Antibody replacements against a mycobacterial YbaB/EbfC protein

Target, a YbaB/EbfC family DNA-binding protein from Mycobacteriaceae: MAVYEYPDYQAHAAMVAGMKERIQRMNKVLVRLEQEWDNAGMDARSSNHDVALSVDCKGRLMSLSLAEGCTTRYDHIGLEELINATLKKAVTDMNEETLHIEREIGEEARGS

Starting antibody Fv: VH: EVQLVQSGAEVKKPGESLKISCKGSGYTYIFNYMHWVRQAPGQRLEWMGSINIRYGTPAYNQKFKDRFVFSLDTSVSTAYLQISSLKAEDTAVYYCARSLFRTMEYWGQGTTVTVSS VL: DIQMTQSPSSVSASVGDRVTITCSASQGSRHYLNWYQQKPGKAPKLLIYHASTLESGVPSRFSGSGSGTDFTLTISSLQPEDFATYYCQYGYSKSYTFGGGTKLEIK

Backbone model:
Amino acid sequence: MAVYEYPDYQAHAAMVAGMKERIQRMNKVLVRLEQEWDNAGMDARSSNHDVALSVDCKGRLMSLSLAEGCTTRYDHIGLEELINATLKKAVTDMNEETLHIEREIGEEARGS
Amino acid sequence: EVQLVQSGAEVKKPGESLKISCKGSGYTYIFNYMHWVRQAPGQRLEWMGSINIRYGTPAYNQKFKDRFVFSLDTSVSTAYLQISSLKAEDTAVYYCARSLFRTMEYWGQGTTVTVSS
Amino acid sequence: DIQMTQSPSSVSASVGDRVTITCSASQGSRHYLNWYQQKPGKAPKLLIYHASTLESGVPSRFSGSGSGTDFTLTISSLQPEDFATYYCQYGYSKSYTFGGGTKLEIK
């Protein structure tokens, strides 16, 4: 059965097919980025190892460990400061990791 | 200092069951993961899975979804690995290890399991 | 789903030698690649995490490098206590994979 084709039909069909291919490639990149971001995270430790923690790609605290005796060695202000400093390090390092992930996946998509 | 102490060596026959314990100490608050790692004689380390210490939610390597169960008793800071219907191929050293994220910082001493007729 | 290729599978070396061990992952970031040392009859011990950061108490002759998918553990001047099996390990998508190991033997 022949389909009616007005004069520009073939050019429009080729353009749509080309756009569809680009969207499919972009979707693969976005799926890959989402997977890498879901896998991403960063751990950090205080210099004396009394605090150890990890964060996800959004900076949310995903794990926390305090060495035995921390509540004896530190008052609550000192412990809060140590946890916050360790968290800041983890978030800073996580931000750097996020940039590396974006760069690596972008290079893979371009065939670098 | 963080320590993980595992239960002693086991000698078993095929078809039996066993339960390995891993008791943790040296930390006040945990919001992290305990892993189980197997090493058959002369073989590489093999990740079996993990359990979330706070919530008790296990995640298994697909290879170990059958016959292997991870559990916790948080009242005594102890993780357990239970193996049912033992086979000769289960002969190995079983380690527990603690992680914050992707890094296993502390390891138990290992539990040697021998399954033989 | 990460596959880890670690090489060589074994190496013979003398005290004082420089030794290099490599690990290739099918995907990855250097922040998730770790190195462990295991002596016979003992549990593995963490040496290096985040590809290049030394664990506390690890001698400075150990170093790690690499990014993306290719990683290297280097021992700059081998000591008698360094003869052991070394494993790389990578975590991805709630899954963890160890390399096949490299046995470092005295020549």

Residues marked HC or LC belong to the antibody's heavy or light chain, numbered sequentially along each; unmarked residues are the target's. The site spans strands carrying Asp43, Arg45, Ser54 and Met62 to Ser65, the Ala40–Gly41 loop, and helical residues Asn39 and Glu97. Initially, HC CDR1 lies along the Leu64 strand, HC CDR3 reaches from Asn39 to Ser65, and the LC meets Glu36, Asp43 and Glu97.

Every structure and binding effect here is computed, a presumably sensible estimate that no experiment has checked. Each trial modifies the template, the best design so far, and is compared with it.

1. Problem: What do HC Asn32→Ser, HC Leu100→Gly and LC Tyr92→Trp do to the starting design? Solution: They are predicted to impair binding, so the template stays. In it, HC Leu100 rests against Ala52, LC Tyr92 hydrogen-bonds to Glu36, and HC Asn32 grazes Ser63. Glycine removes a hydrophobic side chain and tryptophan lacks the hydroxyl. Either could matter, but the variant has no reliable placement to inspect.

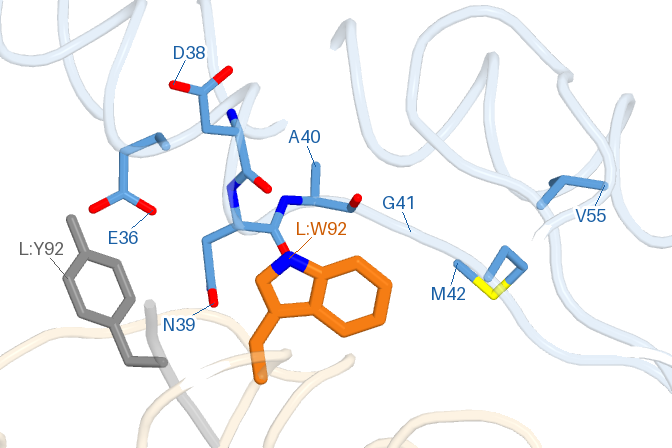
LC Tyr92→Trp near Glu36 and Asn39, overlaid on the template's pose, with the old side chain gray, the new one orange and target residues blue. Each close-up shows one of several predicted models, with close polar atoms joined by dashes; the text follows the consensus of the predictions, so the two can differ.

2. Problem: How does the template respond to HC Phe101→Met, HC Glu105→Asp and LC Ser29→Thr? Solution: The set is predicted to be damaging and is dropped. HC Phe101 covers Ala40 and Gly41, an exposed patch that plausibly suits a flat ring better than flexible methionine. HC Glu105 pairs with Arg45, while LC Ser29 only brushes Glu97. The variant's position is uncertain, so its own contacts are unknown.

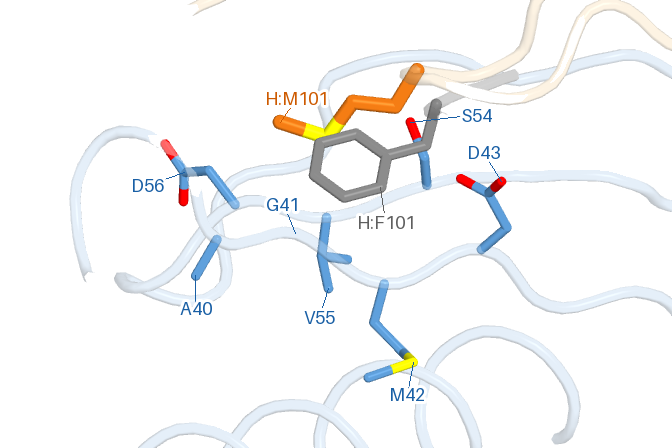
HC Phe101→Met beside Ala40, Gly41 and Asp43.

3. Problem: What follows from HC Phe31→Asp with LC Gln27→Arg, LC Ser29→Glu and LC Ser56→Trp? Solution: These are predicted to destabilize the complex and are discarded. No dependable arrangement emerges. Aspartate puts a charge where HC Phe31 lies against Leu61 through Leu64, and the new glutamate may repel Glu97. The other two positions have no lasting contact in the template.

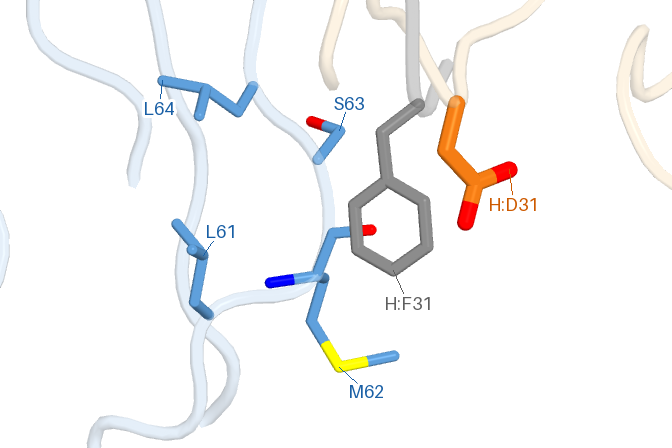
HC Phe31→Asp beside Leu61, Met62, Ser63 and Leu64.

4. Problem: What is the effect of HC Ile30→Phe, LC Ser29→Arg and LC Gly91→Leu? Solution: Binding is predicted to be impaired, and the template stands. The original residues only skim Leu64, Glu97 and Asn39, respectively. All three replacements add bulk, so crowding is conceivable, but without a trustworthy model of the variant the contacts cannot establish a cause.

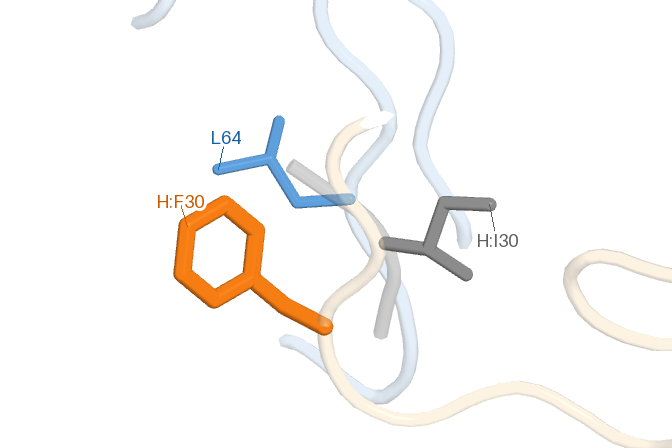
HC Ile30→Phe near Leu64.

5. Problem: How do HC Tyr29→Phe, HC Phe31→Tyr and LC Glu55→Gly fare? Solution: They are predicted to be tolerated, with no clear gain, and are not adopted. The antibody shifts. HC Phe29 settles against Ser65, but HC Tyr31 leaves the Leu64 strand, and LC Gly55 gives up the salt bridge to Arg45. Meanwhile LC Arg30 gains salt bridges to Asp93 and Glu96, which may offset the losses.

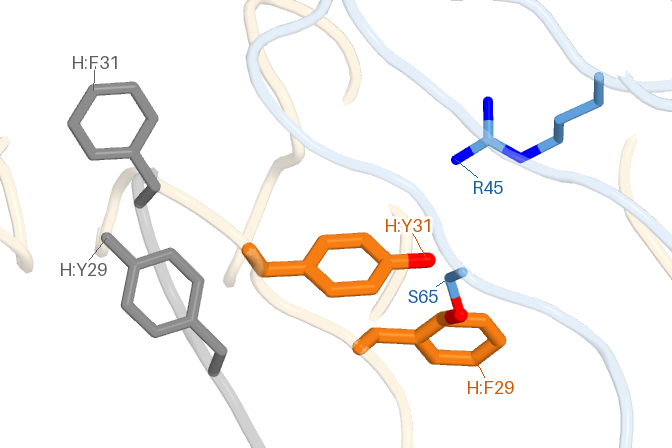
HC Phe31→Tyr and HC Tyr29→Phe with Arg45 and Ser65, the old binder overlaid on the new pose.

6. Problem: What happens with HC Tyr27→His, HC Phe101→Leu and LC Tyr92→Asn? Solution: This combination is predicted to be damaging and is set aside. Three aromatic residues shrink: HC Tyr27 at the fringe near Ser65 to Glu68, HC Phe101 over Ala40 and Gly41, and LC Tyr92 against Glu36 and Asn39. Reduced packing is a reasonable suspicion, although the variant cannot be placed with confidence.

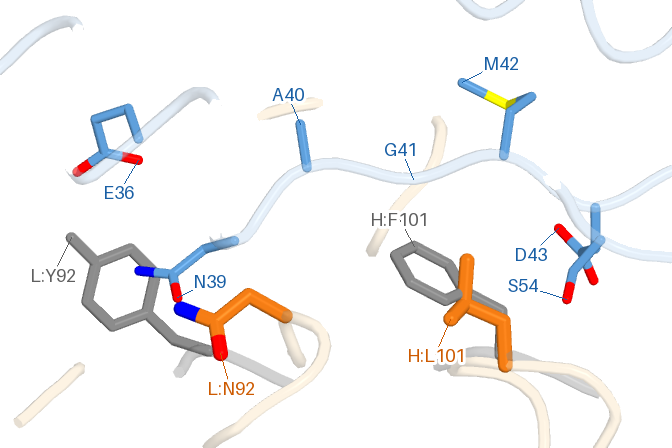
HC Phe101→Leu and LC Tyr92→Asn around Glu36, Asn39, Ala40 and Gly41.

7. Problem: What comes of LC His50→Ser, LC Gly91→Ser and LC Tyr92→Lys? Solution: They are predicted to impair binding, leaving the template unchanged. Serine may be too short to keep the hydrogen bond from LC His50 to Asp43. Lysine could complement Glu36 but sacrifices the ring's packing, and LC Gly91 hardly meets Asn39. The prediction settles on no clear binding mode to test these ideas.

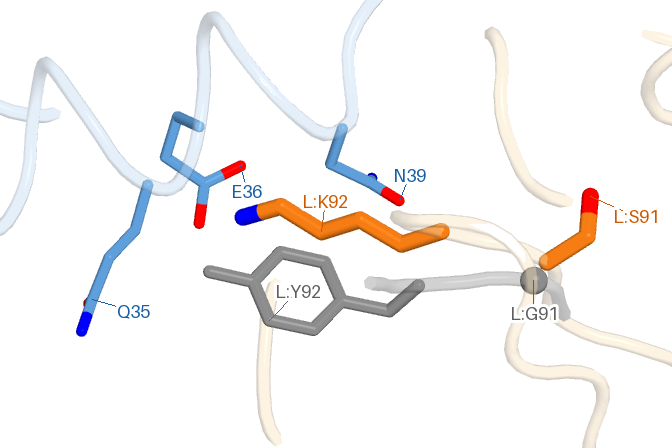
LC Tyr92→Lys and LC Gly91→Ser near Gln35, Glu36 and Asn39, overlaid on the template's pose.

8. Problem: What results from HC Phe31→Tyr, HC Ser99→Gly and LC Tyr92→Arg? Solution: They are predicted to improve binding greatly, and this design becomes the template. The antibody repositions, and LC Arg92 forms a salt bridge with Glu104 in place of tyrosine's contacts with Glu36 and Asn39. HC Tyr31 now lies against Ala52 and Ser65, HC Tyr27 meets Glu68, and HC Asn32 engages Ser63, while the bond from HC Thr28 to Leu66 disappears. Neither residue at HC 99 holds the target, though glycine may let the loop adjust. Arginine's long, cationic side chain suits the acidic helix, but no replacement is isolated, and the lysine variant in trial 7 suggests that charge here is no guarantee.

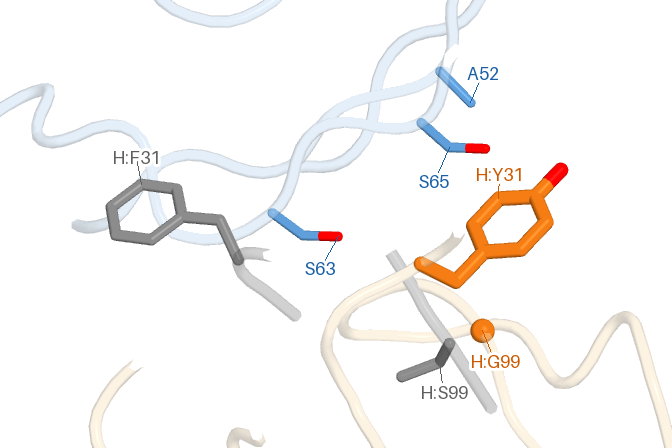
HC Phe31→Tyr and HC Ser99→Gly with Ala52, Ser63 and Ser65, the old binder overlaid on the new pose.

9. Problem: What do HC Tyr29→Phe, HC Asn32→Asp, LC Thr53→Asp and LC Ser95→Thr do to this template? Solution: They are predicted to destabilize the complex severely and are rejected. HC Asp32 retains little of asparagine's packing and hydrogen bonding at Ser63, while HC Tyr33 loses its contact with Ser63 and HC Asn52 its bond to Met62. HC Phe29 gains packing on Ser65, and neither LC position engages the target. A charge beside this uncharged strand may loosen the surrounding contacts.

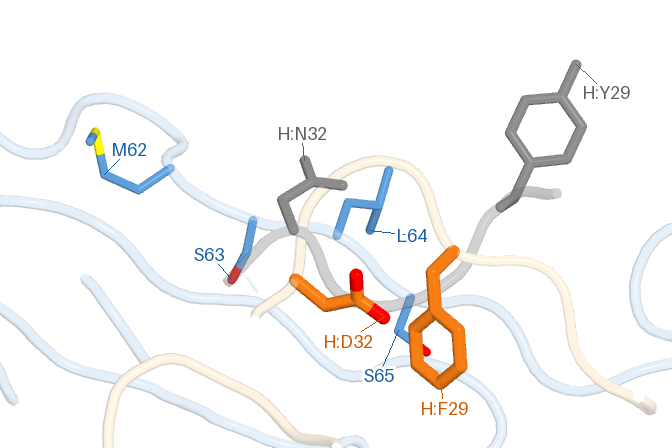
HC Tyr29→Phe and HC Asn32→Asp along Met62 to Ser65.

10. Problem: How does the complex respond to HC Tyr29→Leu, HC Tyr33→Asn, HC Arg102→Ser and LC Glu55→Gln? Solution: Strongly impaired binding is predicted, so the template is kept. The antibody moves, and HC Asn33 bonds to Asn39 where tyrosine covered Met62 and Ser63. HC Ser102 only grazes Asn39, losing arginine's hydrogen bonds to Gly41 and Asp43. The other two positions contribute little contact before or after. Losing two anchors probably outweighs a new salt bridge from LC Arg92 to Glu36.

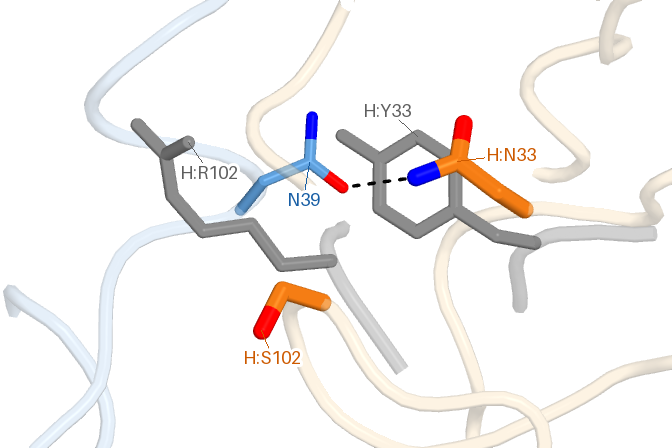
HC Arg102→Ser and HC Tyr33→Asn near Asn39, the old binder overlaid on the new pose.

11. Problem: What is the outcome of HC Ile30→Thr, HC Phe101→Lys, LC Tyr32→Lys and LC Arg92→Asn? Solution: The set is predicted to be highly damaging and is abandoned. No convincing complex is modelled. It removes the HC Phe101 ring from Ala40 and Gly41, the LC Tyr32 ring from Met42 and Glu97, and the charge that pairs with Glu104. Any of these seems likelier to matter than the faint contact of HC Ile30 with Ser65.

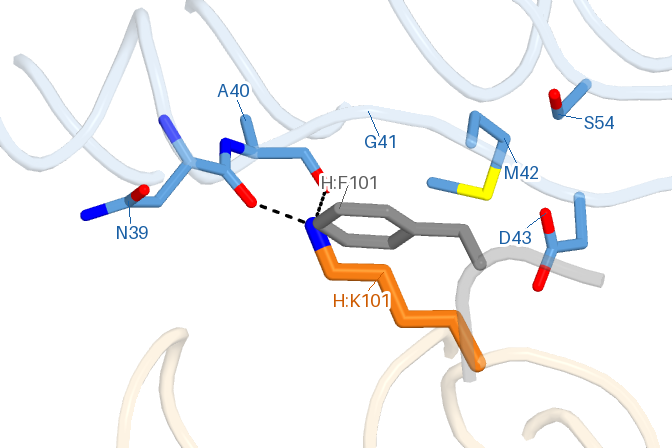
HC Phe101→Lys near Ala40, Gly41, Asp43 and Ser54.

12. Problem: How do HC Tyr55→Asp, LC Gly91→Ser and LC Lys94→Tyr compare with the template? Solution: They are predicted to impair binding and are not retained. HC Tyr55 lies on Met62 and hydrogen-bonds to the Leu61 backbone; in the shifted variant, the shorter, charged aspartate does neither. HC Asn52 also loses Met62. LC Tyr94 preserves lysine's packing on Asn39, and LC 91 stays out of contact, so the loss around Met62 is the likeliest explanation.

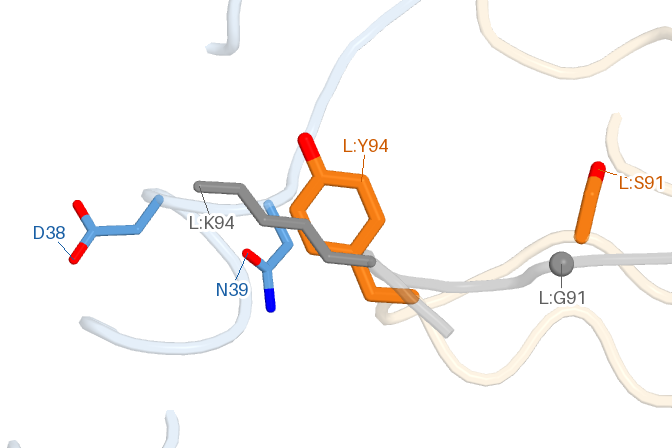
LC Lys94→Tyr and LC Gly91→Ser near Asp38 and Asn39.

13. Problem: What follows from HC Ile30→Val, HC Tyr55→Val and LC Tyr32→His? Solution: The complex is predicted to be greatly destabilized, and the template remains. Valine lacks the reach and hydroxyl of HC Tyr55 beside Leu61 and Met62. Histidine may be too short to both cover Met42 and bond to Glu97 as LC Tyr32 does. HC Ile30 is marginal at Ser65. These are inferences, since the variant's orientation is unresolved.

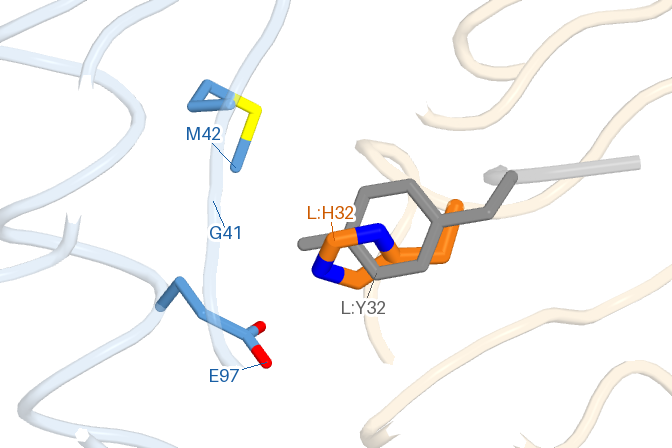
LC Tyr32→His beside Gly41, Met42 and Glu97.

14. Problem: What do HC Tyr27→Arg, HC Leu100→Tyr and HC Thr103→Ala bring? Solution: They are predicted to be very damaging and are left behind. HC Leu100 nestles among Asp43, Arg45, Ala52 and Leu53, where tyrosine may not fit. Alanine cannot reproduce the side-chain hydrogen bonding of HC Thr103 at Arg45. Arginine might pair with Glu68, which HC Tyr27 touches, but no credible arrangement shows this.

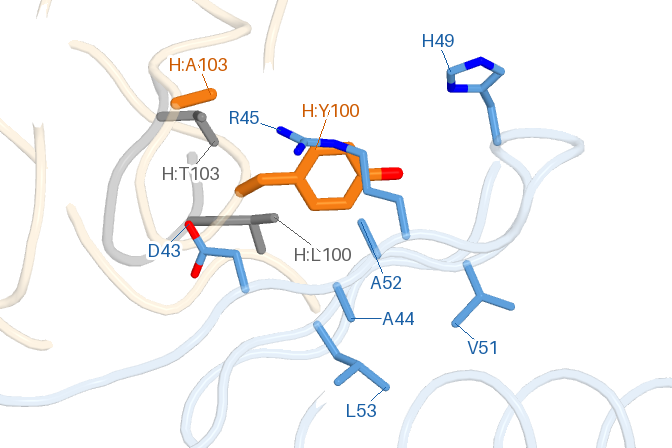
HC Leu100→Tyr and HC Thr103→Ala near Asp43, Arg45 and Ala52, overlaid on the template's pose.

15. Problem: What happens with HC Phe101→Trp, LC Glu55→Tyr and LC Lys94→Thr? Solution: A large impairment of binding is predicted, and none is kept. HC Phe101 covers Ala40 and Gly41 while its backbone bonds to Asp43 and Ser54, and a larger ring could disturb that fit. Threonine shortens the side chain resting on Asn39, and tyrosine adds bulk near Arg45 and His49. The variant's contacts cannot be reliably assigned.

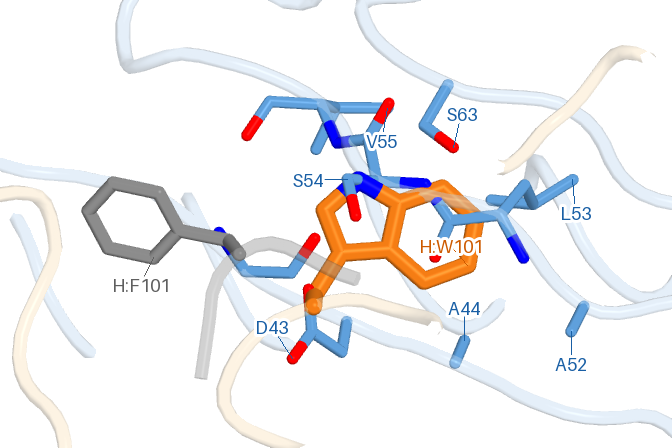
HC Phe101→Trp among Met42, Asp43, Ser54 and Ser63, overlaid on the template's pose.

16. Problem: How do HC Tyr29→Phe, HC Asn32→Asp and HC Leu100→Phe fare together? Solution: They are predicted to destabilize the complex sharply, so the template holds. The first two, beside Ser63 to Ser65, repeat part of trial 9; this time even the placement is doubtful. As in trial 14, a ring may crowd the space HC Leu100 fills near Ala52, though the accompanying replacements could account for the result.

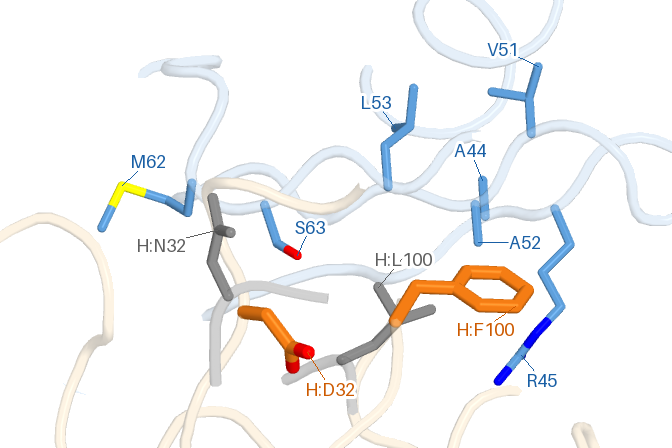
HC Leu100→Phe and HC Asn32→Asp near Arg45, Ala52 and Ser63, overlaid on the template's pose.

17. Problem: What is the effect of HC Ile53→Thr, LC Glu55→Gly and LC Gly91→Ser? Solution: They are predicted to be advantageous and form the new template. None of the new residues contacts the target steadily, and LC Glu55 only skimmed Arg45 and His49. Elsewhere, HC Thr28 and HC Ile30 gain backbone-to-backbone hydrogen bonds with Leu66 and Leu64, and HC Tyr29 settles on Ser65, as HC Tyr27 and HC Asn32 release Glu68 and Ser63. Better strand pairing may underlie the gain, but the contacts do not show which replacement produces it.

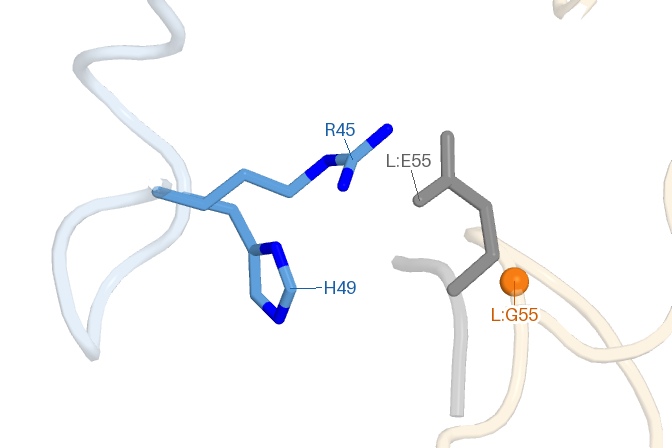
LC Glu55→Gly near Arg45 and His49.

18. Problem: What comes of HC Tyr29→Phe, HC Arg54→Asn, HC Glu105→Asp and LC Ser95→Pro? Solution: They are predicted to stabilize the complex and are carried forward. HC Asp105 keeps the Arg45 salt bridge with a shorter side chain, HC Leu100 gains packing on Arg45, and LC Leu54 and LC Ser56 engage His49. HC Phe29 and HC Asn54 give up contacts with Ser65 and Leu61, the two backbone bonds gained in trial 17 vanish, and LC 95 remains out of contact. A closer fit around Arg45 and His49 may compensate, with no single replacement shown to be responsible.

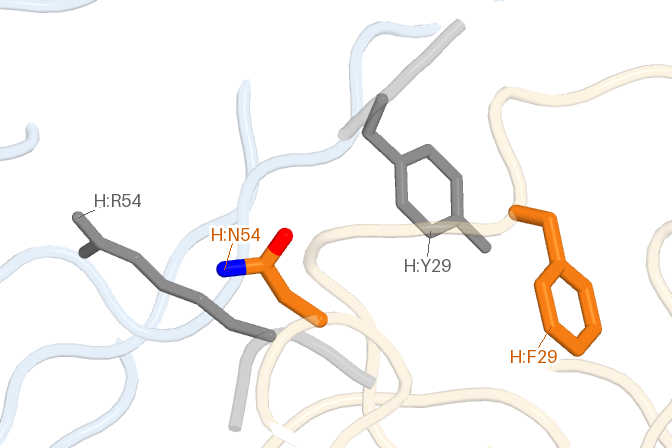
HC Tyr29→Phe and HC Arg54→Asn, the old binder overlaid on the new pose, with no target residue close enough to draw.

The best design combines the replacements of trials 8, 17 and 18. Its interface is modelled with confidence, and it is predicted to bind far better than the starting antibody.

Its sequence: VH: EVQLVQSGAEVKKPGESLKISCKGSGYTFIYNYMHWVRQAPGQRLEWMGSINTNYGTPAYNQKFKDRFVFSLDTSVSTAYLQISSLKAEDTAVYYCARGLFRTMDYWGQGTTVTVSS VL: DIQMTQSPSSVSASVGDRVTITCSASQGSRHYLNWYQQKPGKAPKLLIYHASTLGSGVPSRFSGSGSGTDFTLTISSLQPEDFATYYCQYSRSKPYTFGGGTKLEIK

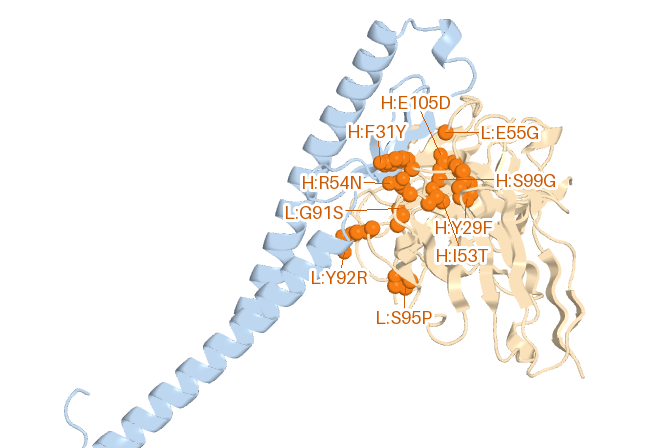
The whole final complex, with the target pale blue, the binder pale orange and side chains that differ from the start as orange spheres.

The predictions favor an interface centred on HC CDR3: a compact hydrophobic HC Leu100 against Ala52 and Leu53, a flat HC Phe101 over Ala40 and Gly41, HC Arg102 hydrogen-bonding to Gly41 and Asp43, and a hydroxyl at HC 103 and an acid at HC 105 for Arg45. Along Met62 to Leu64, they favor tyrosines at HC 31, 33 and 55, with HC Asn52 bonding to the target's backbone. The acidic helix suits arginines at LC 30 and 92, facing Glu97 and Glu104, while LC Tyr32 spans Met42 and Glu97. LC Tyr49, LC Leu54 and LC Ser56 add hydrogen bonds and packing around His49.

The predictions disfavor aspartate at HC 31, 32 or 55, glycine or an aromatic ring at HC 100, and the tested replacements of HC Tyr33, HC Phe101, HC Arg102 and LC Tyr32. Because every trial changes several residues, these preferences are inferred from combinations, and real binding remains untested.